Fitting a small binder to Pseudomonas prolyl 4-hydroxylase

A surface built largely of strands and loops poses a mixed chemical problem. A partner must cover its nonpolar side chains while compensating the charges and backbone groups among them for the water they lose. Here that surface belongs to prolyl 4-hydroxylase from Pseudomonas, and the partner is a 74-residue minibinder. All structures and binding outcomes below are predicted, not measured.

The target sequence is: MTSIPHAIECLDWQNIRSQLDQDGFAVLDGFLEPLDLLERDWGATFDSLRHGFYPYLARISNQWNPLLQLPYRYPPQLHQFQAQCLAAGQRRERSQLMCLREDDSLQIRQDADGEHVFALQLVAVLSSPGKDFTGGEFVLIEQRPRMQSRPMVVPLQRGDIAIIATAQRPFKGSKGYYRVNMKHAISRVTSGERLGFVLSFHFAPGPGHDG

The starting binder is: MIDPDDEYILEIFDKDGKLIVELIVDAEEDFFFDPTTEPKTDPDGEEYYGSVQLPLSKANPDAPYKRLRKKPKK

In the starting model, the binder's first strand sets Leu10 and Ile12 against target Pro151. Its second strand, through Val21, Glu22, Leu23 and Val25, spans target Val139, Arg188 and Ile108. A binder helix carrying Asp30 and Phe31 meets target Gln143, Ser149 and Lys183, and a loop carrying Ala59 and Asn60 lies against target Met152. Each round makes substitutions in the parent, the best binder so far.

The first round changes Phe32 to His and Lys74 to Gln, both in loops. The variant's engagement with the target likely remains steady. Phe32 only grazes target Gln148 and Ser149, whereas histidine packs against Gln143 and hydrogen-bonds to it and to the Met147 backbone. Binder Val25, however, leaves target Ile108, perhaps offsetting the gain. Position 74 makes no lasting contact either way. The parent is kept.

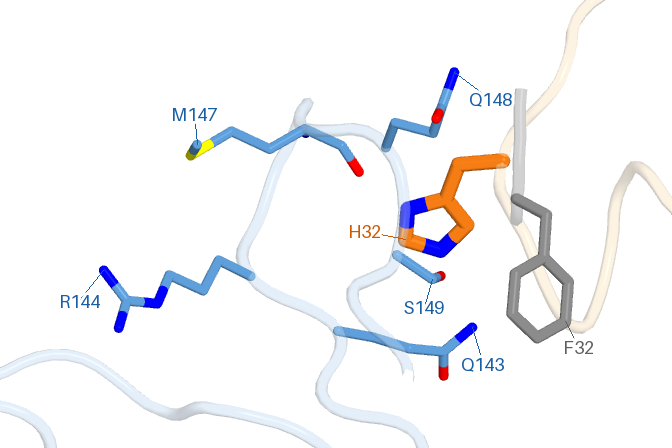
Phe32 to His near target Gln143 and Met147, with the old binder laid onto the new pose, the old side chain gray, the new orange and target residues blue. Dashes in these pictures mark polar contacts in a single prediction; the discussion ignores those that don't recur across predictions.

With Ile12 to Tyr and Glu29 to Trp, the binder is predicted to engage the target far less strongly than the parent does. Ile12 normally rests on target Pro151 and Val153, and the backbone of helical Glu29 hydrogen-bonds to target Gln143. The variant cannot be placed reliably, so contacts cannot show which bulky replacement is responsible.

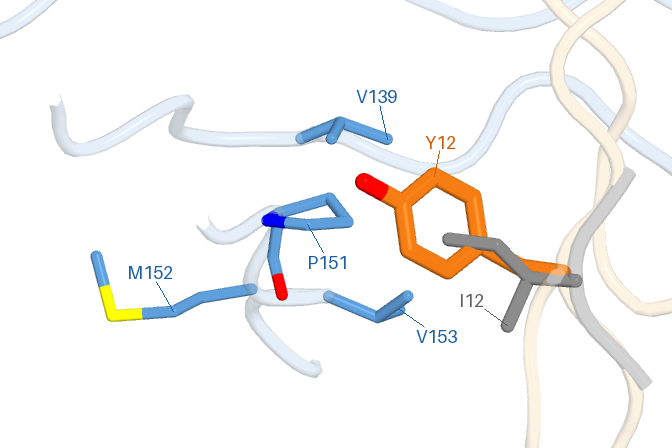
Ile12 to Tyr near target Pro151 and Val153, with the variant laid onto the parent's pose.

Put simply, Ile12 to Arg with Phe31 to Ala is expected to make the binder stick less tightly. Arg12 packs against target Pro151 and bonds to its backbone, but gives up Val153. Ala31 preserves the helix's backbone bond to target Ser149, while binder Val21 loses target Glu137 and Ser187. Reduced nonpolar packing is a plausible cause, through either substitution.

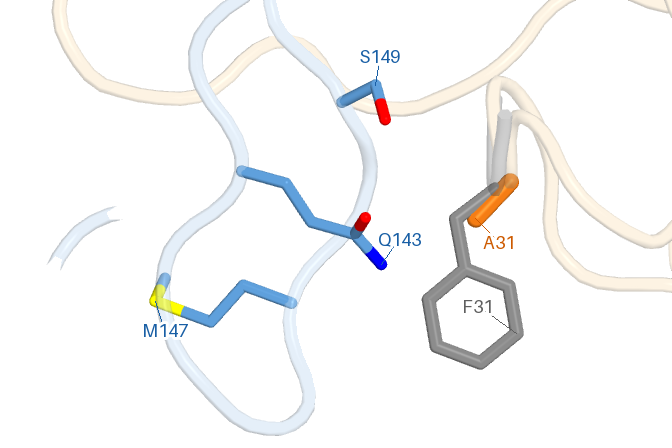
Phe31 to Ala beside target Gln143, Met147 and Ser149.

The next round changes Asp62 to Asn and Lys66 to Tyr, and engagement likely intensifies. Loop position 62 has no steady contact before or after. On the sixth strand, Tyr66 keeps lysine's packing against target Pro151 and adds hydrogen bonds to Gln148 and the Ser149 backbone. An aromatic ring tipped with a hydroxyl suits a proline flanked by polar groups, making tyrosine the likelier contributor, though it is not tested alone. Both substitutions are carried forward.

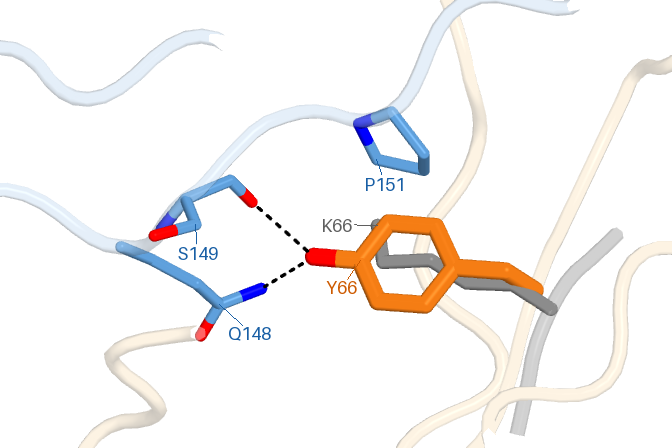
Lys66 to Tyr beside target Gln148, Ser149 and Pro151.

The variant with Phe32 to His and Pro64 to Gly is modelled as engaging more strongly than its parent. In that parent, Phe32 lies against target Met147 and bonds through its backbone to Ser149. Histidine, both flat and polar, trades these for packing against Gln143 and hydrogen bonds to Gln143 and the Met147 backbone. Position 64, in the sixth strand, stays off the target. Since the earlier His32 variant shows no gain, the benefit may depend on Tyr66 or arise from glycine's flexibility. Both substitutions join the parent.

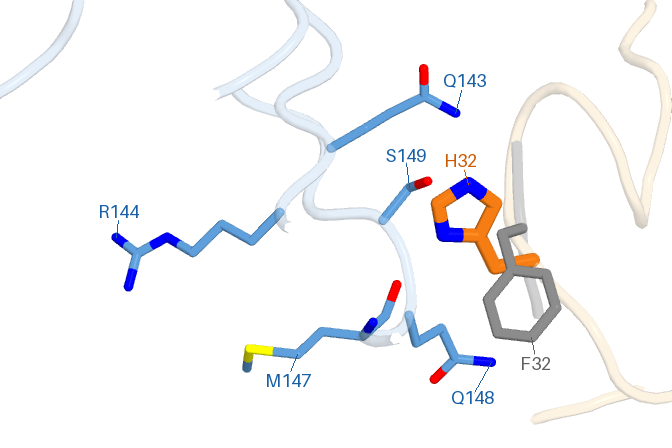
Phe32 to His beside target Gln143, Met147 and Ser149.

Lys40 to Gln with Ala59 to Gly is predicted to loosen the binder's hold. Position 40, in the third strand, has no stable target contact in either form. Ala59 sits against target Asp23 and Phe25, but glycine, lacking the methyl group, only brushes Phe25, Val153 and Pro155.

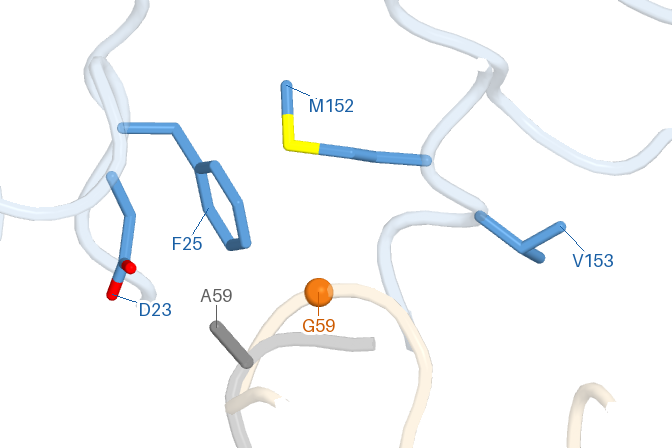
Ala59 to Gly beside target Asp23, Phe25 and Val153.

When Pro4 to Ile accompanies Ala59 to Gly, engagement likely fades. Loop position 4 stays clear of the target, and glycine again forfeits the packing against target Asp23 and Phe25. Binder Leu23 and Val25 also leave target Ile108, and new backbone bonds from His32 to target Ser149 apparently do not compensate.

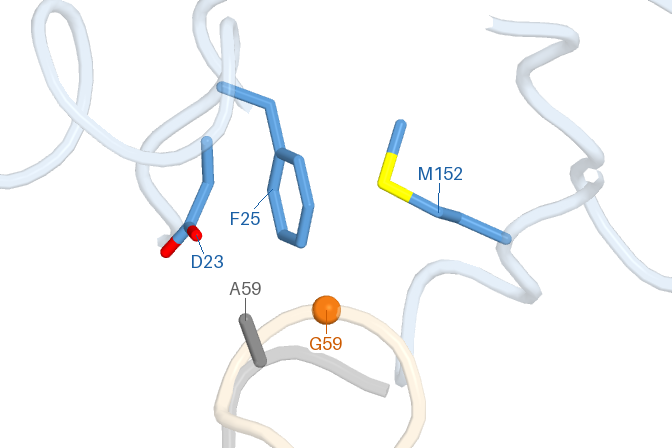
Ala59 to Gly beside target Asp23, Phe25 and Met152.

With Leu56 to Lys and Ala59 to Gly, the binder is computed to engage less strongly than the parent. Loop position 56 makes no steady contact either way, and Gly59 merely skims the target. The same decline with different companion substitutions points to glycine, which removes a well-placed methyl and may also slacken the loop.

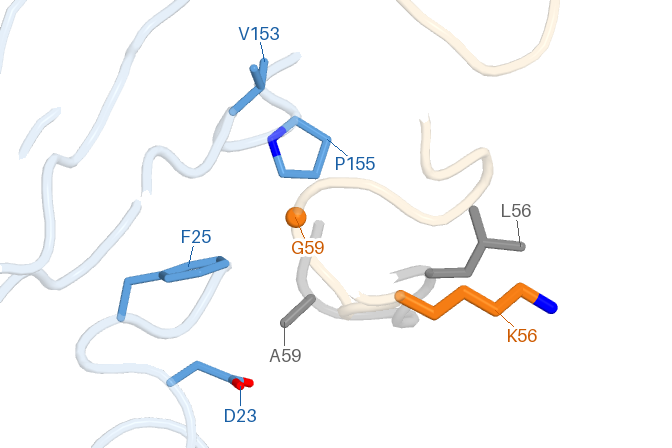
Ala59 to Gly and Leu56 to Lys, with target Asp23, Phe25, Val153 and Pro155.

Ile12 to Tyr with Ala63 to Arg is expected to make the binder stick less tightly. Tyr12 retains isoleucine's packing against target Pro151 and Val153, while loop residue Arg63 loses alanine's faint touch on Val153. Nearby, binder Asn60 loses its hydrogen bonds to the target backbone, and Ala59 leaves target Asp23. Either larger side chain may displace this loop.

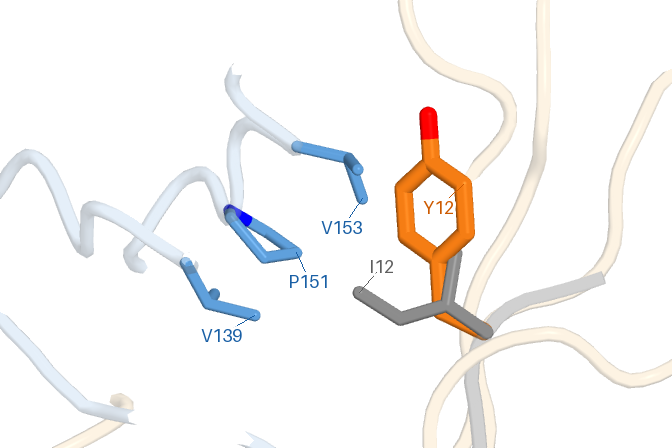
Ile12 to Tyr beside target Val139, Pro151 and Val153.

Another round changes the loop residues Phe33 to Thr and Leu54 to Tyr, and engagement likely fades sharply. Phe33 packs against target Gln148, which the shorter threonine scarcely reaches. Leu54 packs against target Pro151, whereas tyrosine only grazes Arg150. Binder Asp30 also loses its backbone bond to target Ser149. Losing packing in separate places may explain the size of the decline.

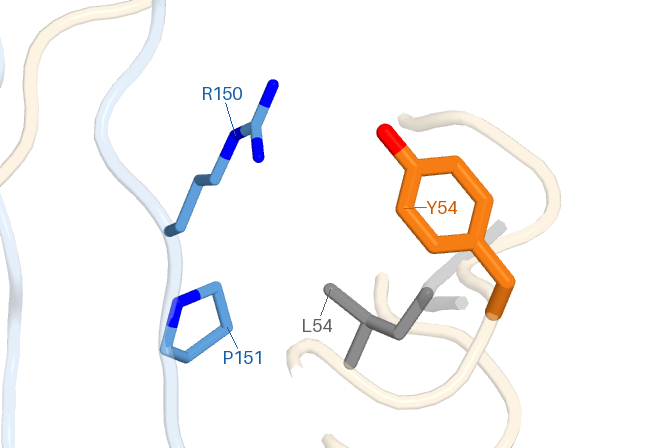
Leu54 to Tyr beside target Arg150 and Pro151.

The variant with Ile24 to Val and Phe33 to Lys is predicted to engage less strongly than the parent. Strand position 24 only brushes target Ile108 in either form. Lys33 abandons target Gln148, and its neighbours follow, His32 losing target Gln143 and Phe31 losing target Pro151. The phenyl ring may therefore help to seat this whole segment.

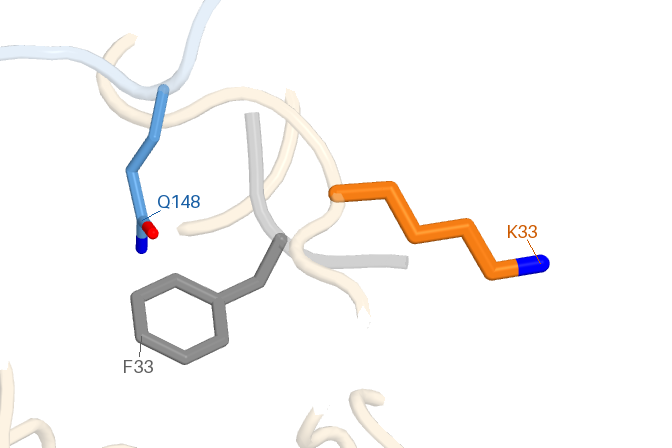
Phe33 to Lys beside target Gln148.

Put simply, Glu29 to Leu with Tyr66 to Ser weakens the binder's predicted grip. Leu29 keeps the backbone bond to target Gln143 and adds another to Lys183. Ser66 loses tyrosine's bond to the target Ser149 backbone and hardly reaches Pro151. A hydroxyl without the ring's length and surface seems insufficient, although leucine may share the blame.

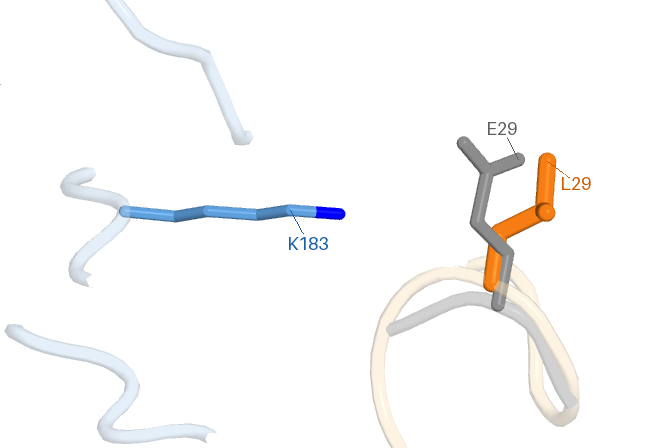
Glu29 to Leu beside target Lys183.

On changing Glu22 to Leu and Phe33 to Asn, engagement likely falls steeply. Glu22 holds target Arg188 by a salt bridge, packing and a hydrogen bond between backbones, while uncharged leucine makes only glancing contact. Asn33 leaves target Gln148, and binder His32 loses its bond to Gln143. The second strand gains packing against target Val139 and Val153 while its Leu23 leaves Ile108, suggesting that it slips without its anchor.

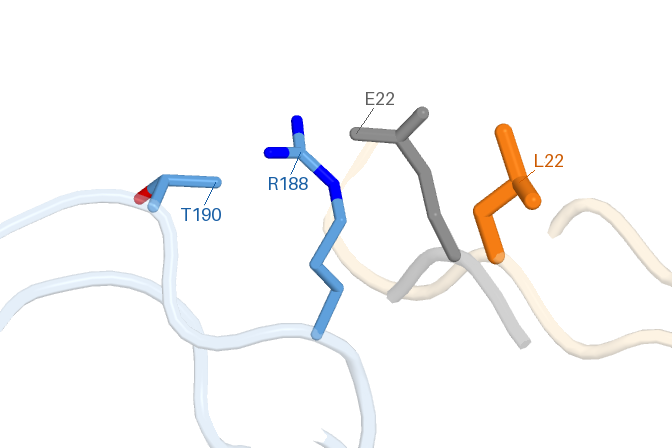
Glu22 to Leu beside target Arg188 and Thr190.

With Glu22 to Gln and Phe33 to Val, the binder is modelled as engaging less strongly than the parent. Val33 still packs against target Gln148. Gln22 keeps the backbone pairing with target Arg188 and offers it a side-chain hydrogen bond, but the salt bridge and packing disappear. Because glutamine nearly matches glutamate in shape, charge probably matters, though valine's smaller surface may also cost something.

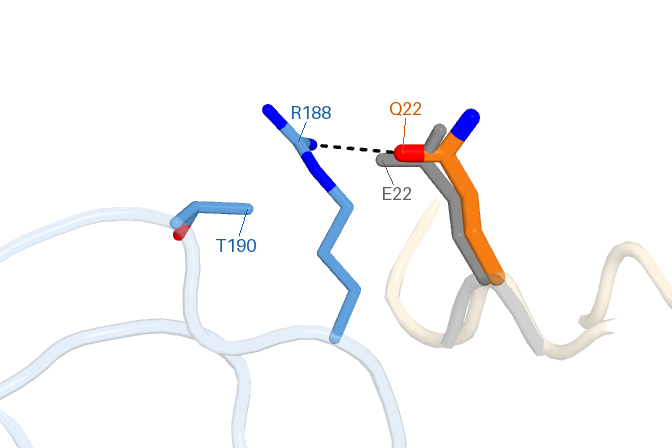
Glu22 to Gln beside target Arg188 and Thr190.

Glu22 to Gln with Ala63 to Arg is expected to make the binder stick far less tightly. Gln22 hydrogen-bonds to target Arg188 but now loses the backbone pairing as well as the salt bridge and packing. Arg63 finds no steady partner, and binder His32 lets go of target Gln143. Each substitution also appears in another variant predicted to be weaker, so their costs may combine.

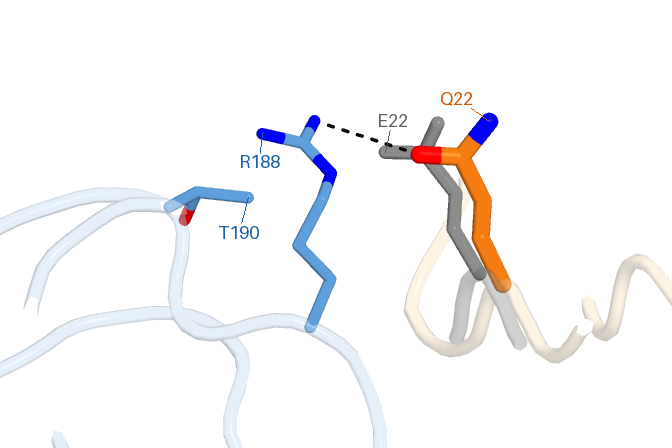
Glu22 to Gln with target Arg188 and Thr190.

The best design is thus the parent established in the fifth round, carrying Phe32 to His, Asp62 to Asn, Pro64 to Gly and Lys66 to Tyr. It is predicted to bind far better than the starting binder, and its interface is modelled with confidence.

Its sequence is: MIDPDDEYILEIFDKDGKLIVELIVDAEEDFHFDPTTEPKTDPDGEEYYGSVQLPLSKANPNAGYYRLRKKPKK

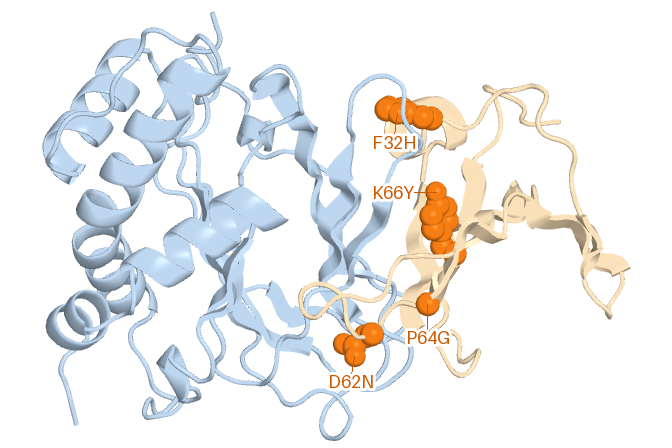
The final complex, with the target pale blue, the binder pale orange and side chains that differ from the start as orange spheres.

The predictions favor a binder that combines backbone hydrogen bonding with complementary charge and fitted nonpolar packing. Acidic Glu22 and Asp30 meet target Arg188 and Lys183, while Val21, Leu23 and Val25 cover the patch around target Val139, Ala185 and Ile108. Nonpolar Ile12, Phe31 and Leu54 surround target Pro151. Along the target stretch from Gln143 to Ser149, the favored residues are rings: hydrogen-bonding His32 and Tyr66, with Phe33 for packing. Ala59 supplies a methyl for target Phe25, and Asn60 an amide for the target backbone.

The predictions disfavor neutralizing binder position 22, placing glycine at 59, removing the rings at 31, 33 or 66, and enlarging 12, 54 or 63. Because every substitution comes paired with another, these preferences are inferences, firmest where they recur with different partners, as at positions 22, 33 and 59.